# Designing a nanobody against a bacterial RNA signal recognition particle protein

The target is a bacterial protein designated RNA signal recognition particle.

Target sequence: MSYVDFFALPLPKGNEERYRQMAEIFKTVMREHGLLRYCEAVADDVPRGEVTDFYRAVAATEEETVVAAYALWPDKETRDLAWQRGMQDPRFGGPDEFASVFDGKRMFWGGFKPIVEYEAEQAK

Starting nanobody, numbered sequentially along the chain: QVQLQESGGGLVQAGGSLRLSCAASGNTRSLYHMGWYRQAPGKEREFVAAINRDGLAGYADSVKGRFTISRDNAKNTVYLQMNSLKPEDTAVYYCASIFKGYWGQGTQVTVSS

Co-folded model of the target and the binder:
């Protein structure tokens, strides 16, 4: 059964290119360890909610946007080992580099078991 | 908030051993990936070891086979057992929450020849 990580974080609007570069490194490293699909997305048409929304969930300021992301794995074991192996990789960034781009204290993430999936047969 | 406090550093002869501890307090439920980093004089801080909540560990090549990271979630403490120490291991060692941006204040390890 496949396994997915979801992420959300606030991103200073001036840091989008720095974040994109960090995400490219993550993609490169994790592809070597079984990553099946990966997407980092910046808010474009994200509504405000009466109770909650993506902006509130990460406590984004007016100077920040929101990133939502996912990583798809073949299974939880592959995902766990990929994180272990990725963090050992010299290319993988550290806490100081992450903190220079966004506030990790307001990021949240977790691993999820898909209950419904669909993939179109079209070539990408 | 989370606070991290390292202990266990000191002076040791080459070939010796030390065990570092990193005690976490505050909202420790947010601490999933924990790590040890070190900074020698005149160098940038470098990765040493990491561990997830389930105890799955990873290491820098320079310490594999000599260092062991472990954690006790009931005590909110992460450990670094350092064996076969070399003068090149001399550094300030820092505990960190890898993605949450919490750092400890560091503990000095000095390995004499």
């Amino acid at each position: 059964m496949s396994y997915v990580d979801f992420f959300a974080l606030p991103l200073p609007k001036g840091n989008e290119e720095r974040y994109r570069q960090m995400a490219e490194i993550f993609k490169t490293v994790m592809r070597e360890h079984g990553l099946l699909r990966y997407c980092e997305a910046v808010a474009d048409d994200v509504p405000r909610g009466e109770v909650t929304d993506f902006y509130r969930a990460v406590a984004a300021t007016e100077e920040e946007t929101v990133v939502a992301a996912y990583a798809l794995w073949p299974d939880k074991e592959t995902r766990d080992l990929a994180w272990q192996r990725g963090m050992q990789d010299p290319r993988f960034g550290g806490p100081d580099e992450f903190a220079s781009v966004f506030d990790g204290k307001r990021m949240f993430w977790g691993g999820f078991k898909p209950i419904v999936e669909y993939e179109a047969e079209q070539a990408k | 908030q989370v606070q991290l406090q390292e202990s266990g550093g000191g002076l040791v002869q080459a070939g010796g051993s030390l065990r570092l501890s990193c005690a976490a307090s505050g909202n420790t439920r947010s601490l999933y990936h924990m790590g040890w980093y070190r900074q020698a004089p005149g160098k940038e801080r470098e990765f040493v070891a990491a561990i997830n909540r389930d105890g799955l560990a990873g290491y820098a090549d320079s310490v594999k086979g000599r260092f062991t990271i472990s954690r006790d979630n009931a005590k909110n403490t992460v450990y670094l057992q350092m064996n076969s120490l070399k003068p090149e291991d001399t550094a300030v060692y820092y505990c960190a929450s890898i993605f949450k941006g919490y750092w400890g204040q560091g503990t000095q390890v000095t390995v004499s020849s």

All structures and effects described here come from computation, and none from experiment.

## Step 1: D54H

The binder's D54, in CDR2, lies close to D80 on a target helix, so two negative charges face each other. Variant D54H is predicted to behave as an improved binder, and the change is carried forward.

H54 makes no lasting contact with the target. The benefit therefore probably comes from relieving repulsion: a change can help without adding an interaction.

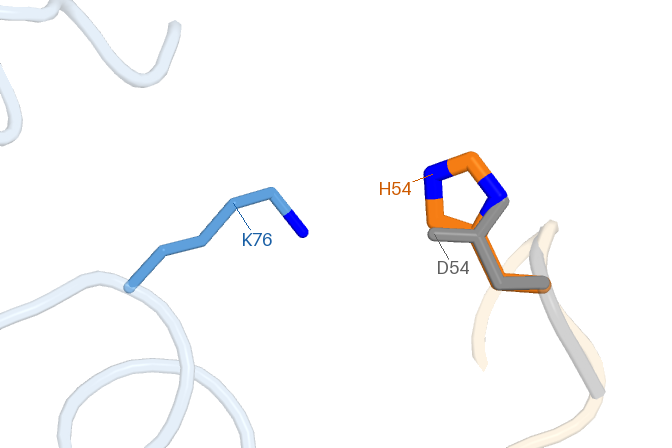
D54H is shown near target K76, with the old side chain in gray, the new one in orange and target residues in blue. Only one of the repeated predictions is pictured each time, with dashes for its possible hydrogen bonds; the discussion ignores those that don't recur across predictions.

## Step 2: K100Q

In CDR3, the binder's K100 donates a hydrogen bond to the backbone of M107, in a target loop. With glutamine here, the modelled binder outperforms the best design so far, and K100Q is kept.

Q100 gives up the bond to M107, but rests against target K105 and forms a backbone hydrogen bond with it. This closer association with K105 may account for the gain.

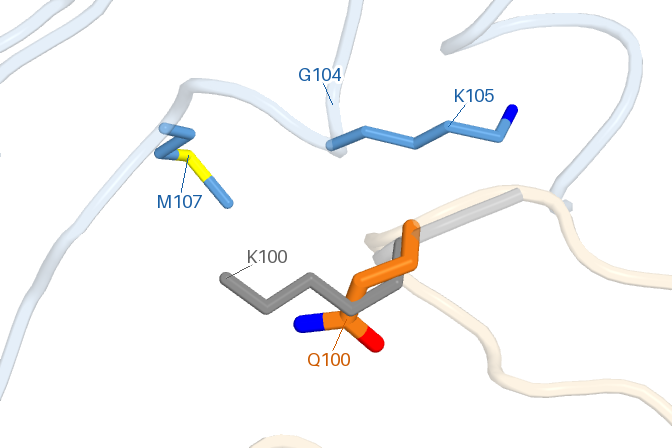
K100Q is shown with target G104, K105 and M107.

## Step 3: L56I

The binder's L56, in CDR2, lies across D80, L81 and Q84 of a target helix. According to the model, L56I likely diminishes binding greatly, so leucine stays.

I56 still touches D80 and Q84 but loses L81, the one hydrophobic residue of the three. Isoleucine branches closer to the backbone than leucine does, which probably leaves it poorly shaped to reach that partner.

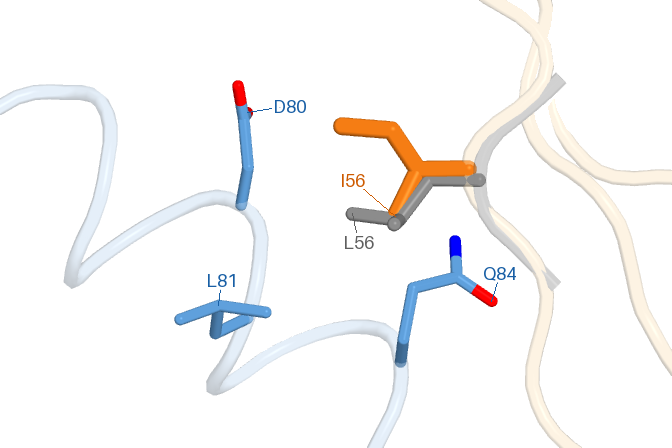
L56I is shown with target D80, L81 and Q84.

## Step 4: Y59D

The binder's Y59, also in CDR2, forms a backbone hydrogen bond with target Q88. The Y59D mutation severely compromises predicted affinity and is dropped.

The bond to Q88 survives, but contacts shift elsewhere. Binder F47 loses target M87, and binder F99 exchanges target F92 for W109. A new salt bridge from binder R45 to target D96 does not compensate. The tyrosine ring may help support the surrounding hydrophobic packing in a way that a small, charged side chain cannot.

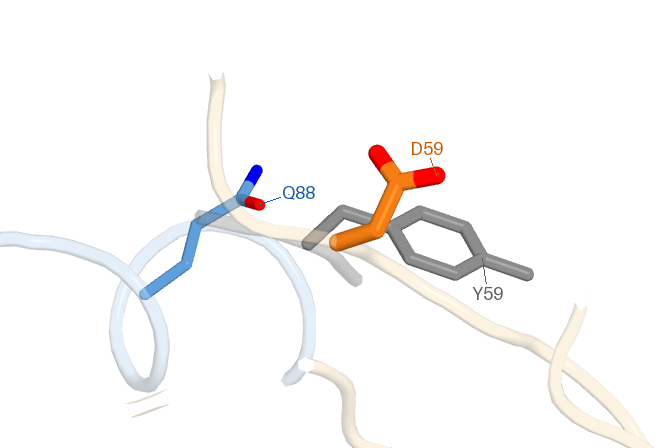
Y59D is shown with target Q88.

## Step 5: A96R

The binder's A96, at the base of CDR3, only grazes target P95. Following A96R, the complex is predicted to be far less stable, and alanine is retained.

The model finds no reliable placement for this variant, so its contacts cannot be described. One possibility is that the long, charged arginine has no room in this position. A residue that hardly touches the target is not necessarily free to vary.

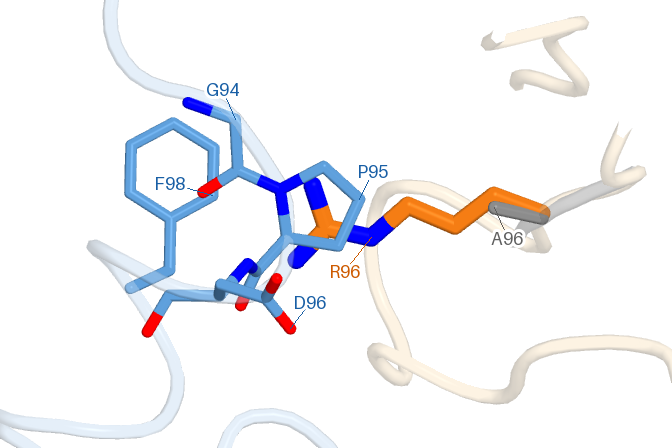
A96R is laid onto the earlier design's pose, beside target G94, P95, D96 and F98.

## Step 6: L56R

Arginine now replaces the binder's L56, which contacts target D80, L81 and Q84. Variant L56R behaves as a compromised binder in the model and is set aside.

R56 forms salt bridges with target E77 and D80 and lies against D80, but no longer touches L81 or Q84. Binder H33 also loses contact with target W83, and binder F99 with target M87. Exposed salt bridges compete with water, and these apparently repay less than the lost packing costs.

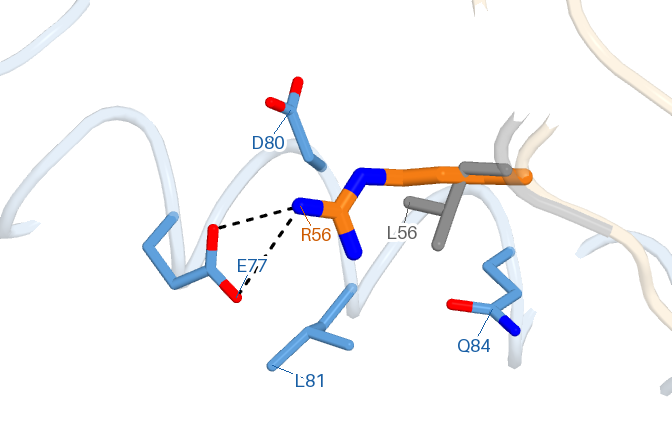
L56R is shown with target E77, D80, L81 and Q84.

## Step 7: F99M

The binder's F99, in CDR3, sits in a hydrophobic cluster of target W83, M87, F92, F98 and M107. With methionine in its place, the binder is predicted to underperform the best design so far, so phenylalanine stays.

M99 keeps W83 and M107 and reaches target W109, but loses M87, F92 and F98. The backbone hydrogen bonds from binder A57 to target Q84 and from binder Q100 to target K105 also disappear. Binder Y32 gains a hydrogen bond to target R79, and binder R45 a salt bridge to target D96. Even so, a slender chain seems a poor substitute for a broad ring in this aromatic site.

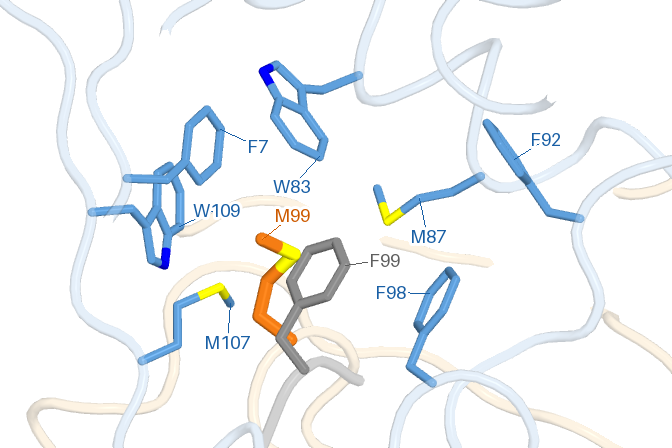
F99M is shown with target F7, W83, M87, F92, F98, M107 and W109.

## Step 8: L56M

Methionine is next tried in place of the binder's L56, against target D80, L81 and Q84. The model indicates that L56M likely enhances binding, and the change joins D54H and K100Q.

M56 touches the same three residues, so the contacts alone do not explain the gain. Its flexible, unbranched chain may follow the helix surface more closely while preserving the hydrophobic contact with L81 that isoleucine and arginine both lose.

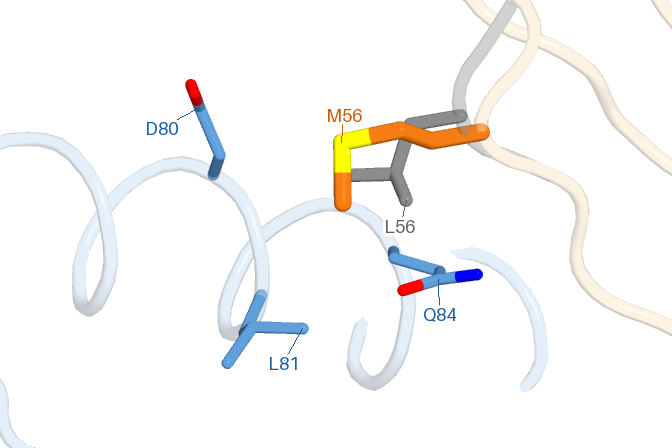
L56M is shown with target D80, L81 and Q84.

## Step 9: Q100R

The binder's Q100 rests against target K105 and shares a backbone hydrogen bond with it. The Q100R mutation leaves predicted affinity about the same, and glutamine remains.

R100 trades the K105 contacts for hydrogen bonds to the backbone of target G104 and M107. The two arrangements appear to be of similar value. Since arginine is as positive as the original lysine, removing charge is unlikely to be the whole explanation for step 2.

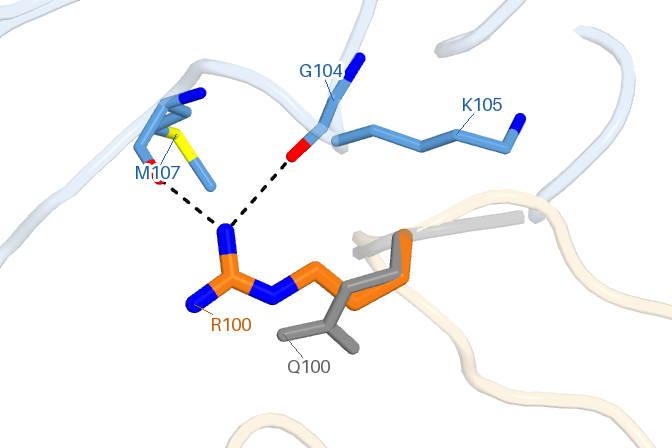
Q100R is shown with target G104, K105 and M107.

## Step 10: A57D

The binder's A57, in CDR2, makes a backbone hydrogen bond with target Q84. Following A57D, the modelled complex is about equally stable, and the change is not adopted.

D57 keeps that bond and adds no other. A bond made through the main chain needs no particular side chain, and the short aspartate seems to be accommodated without contributing.

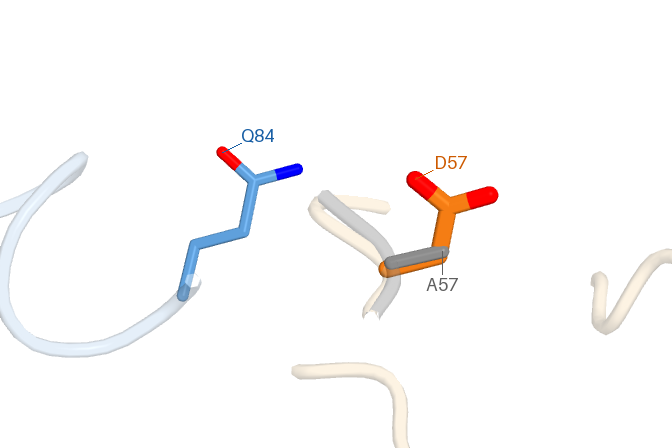
A57D is shown with target Q84.

## Step 11: S97P

The binder's S97, in CDR3, has only marginal contact with target P95. Variant S97P is predicted to behave as a severely compromised binder, so serine stays.

The variant cannot be placed on the target with confidence. Proline restricts the backbone and removes its amide hydrogen, so it may distort the loop that presents binder I98 and F99 to the target.

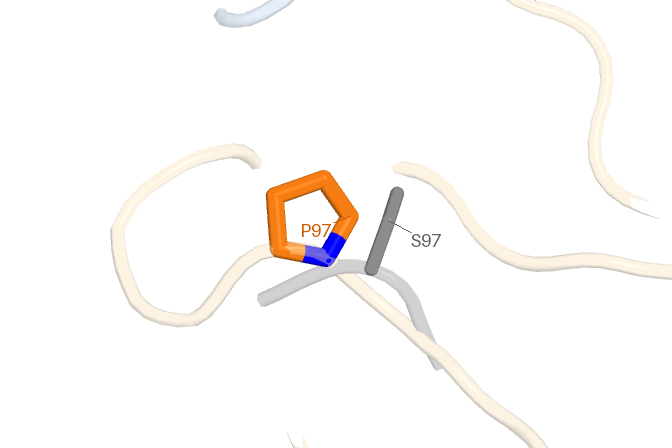
S97P is shown with no target residue near enough to be drawn.

## Step 12: A57Y

Tyrosine now replaces the binder's A57, whose contact is the backbone hydrogen bond with target Q84. The computed result falls far below the best design so far, and A57Y is discarded.

The bond persists in Y57, so the contacts offer no explanation. Given that alanine and aspartate are both tolerated, the bulk of the ring is a plausible cause.

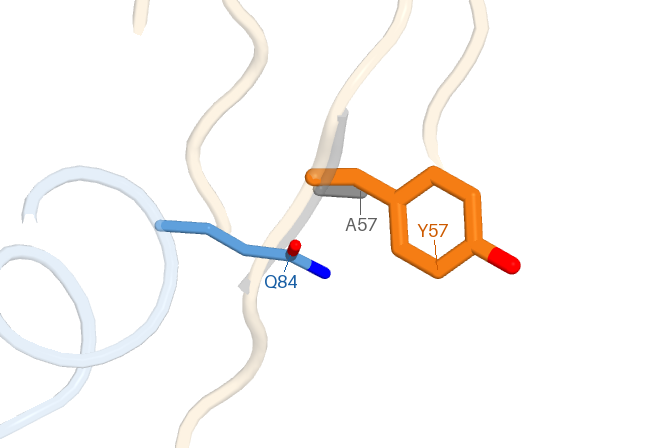
A57Y is shown with target Q84.

## Step 13: A50L

The binder's A50, at the start of CDR2, touches M87 on a target helix. In the model's estimate, A50L likely diminishes binding sharply, and it is not kept.

L50 contacts both M87 and Q88 of the target, but binder F99 shifts from target F92 to W109, as it does with Y59D. Leucine may be too long for this space, gaining a local contact while disturbing the hydrophobic cluster.

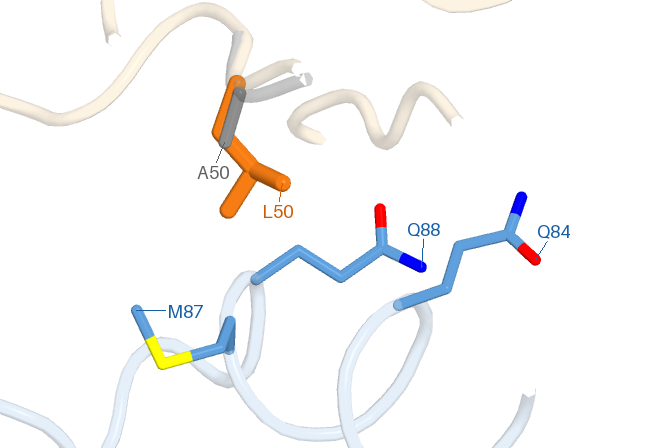
A50L is shown with target Q84, M87 and Q88.

## Step 14: M56S

The binder's M56 spans target D80, L81 and Q84. The M56S mutation greatly compromises expected affinity, so methionine stays.

S56 holds no persistent contact with the target. Serine is probably too short and polar to cover this surface, and once again a variant that loses L81 fares poorly.

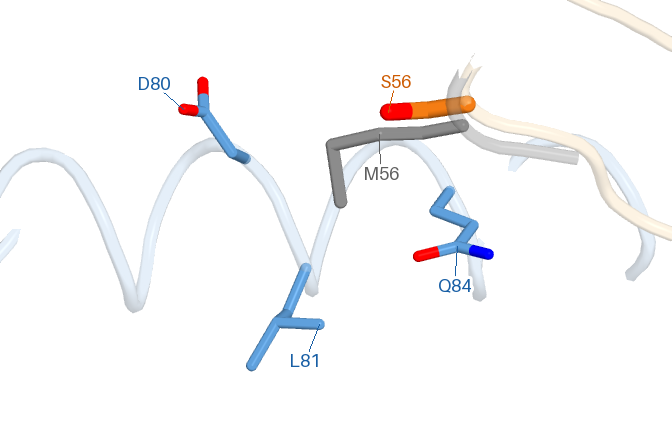
M56S is shown with target D80, L81 and Q84.

## Step 15: A50V

Valine is tried in place of the binder's A50, beside target M87. Following A50V, the complex is predicted to be more stable, and the change is carried forward.

Like alanine, V50 contacts only M87. Its two extra methyl groups probably fill the space more snugly, without the longer reach that seems to make leucine disruptive.

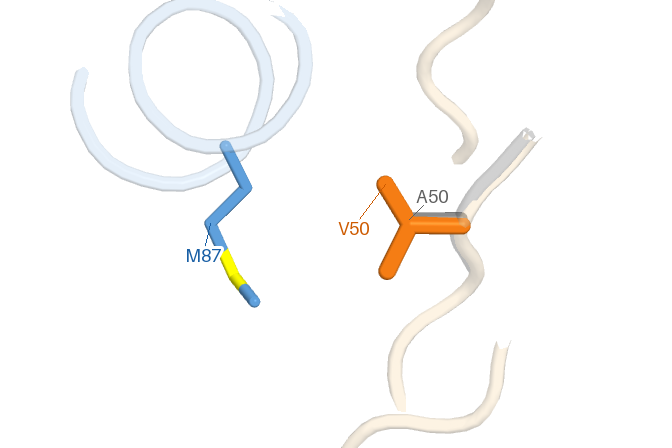
A50V is shown with target M87.

## Step 16: Y102K

The binder's Y102, at the end of CDR3, lies against target K105. Variant Y102K behaves as a much poorer binder in the model, so tyrosine is retained.

K102 makes no sustained contact, and binder Q100 loses its backbone hydrogen bond with K105. A new contact between binder I98 and target P95 does not make up the loss. The change likely removes a flat surface for the target lysine to lie on and puts a repelling charge in its place.

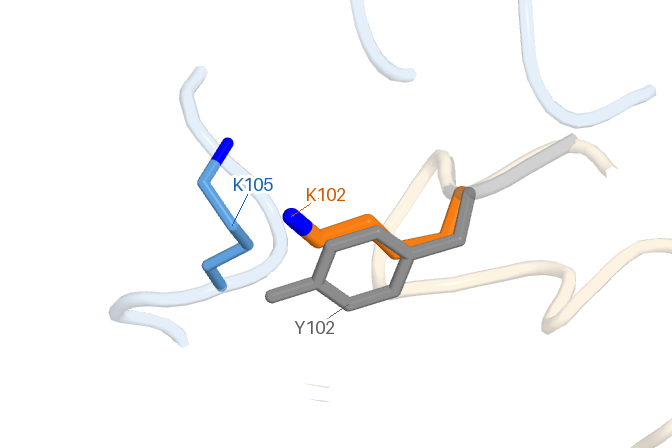
Y102K is shown with target K105.

## The resulting design

The best design overall is A50V+D54H+L56M+K100Q. It is predicted to bind far better than the starting nanobody, and its interface is modelled with confidence.

Final sequence: QVQLQESGGGLVQAGGSLRLSCAASGNTRSLYHMGWYRQAPGKEREFVAVINRHGMAGYADSVKGRFTISRDNAKNTVYLQMNSLKPEDTAVYYCASIFQGYWGQGTQVTVSS

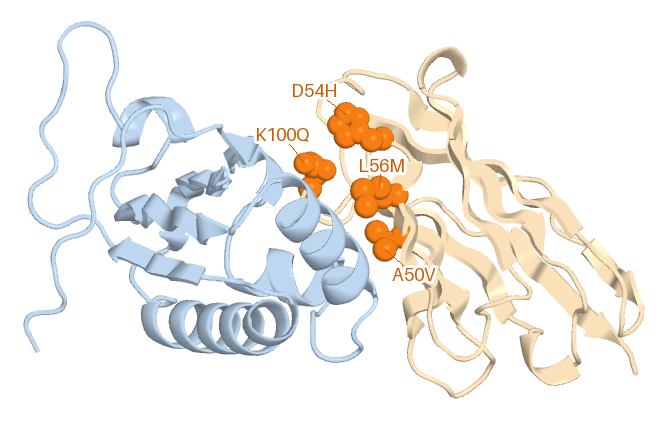
The final complex shows the target in pale blue, the binder in pale orange and the side chains that differ from the start as orange spheres.

## What this target wants from a binder

The predictions favor close hydrophobic packing around target M87. On the binder, that means an aromatic ring at 99 for the W83, M87, F92, F98 and M107 cluster, compact valine at 50, and a flexible nonpolar chain at 56 that reaches target L81. Binder Y32 and H33 cover target W109, Y37 and W103 meet target P95, and I98 adjoins the cluster, though these positions are untested.

Around this core, the model prefers tyrosine at binder positions 59 and 102, glutamine or arginine at 100, and a small residue at 57. It disfavors negative charge at 54 near target D80, positive charge at 102 near target K105, oversized side chains at 50 and 57, and arginine at 96 or proline at 97. In these predictions, added salt bridges do not compensate for lost hydrophobic packing.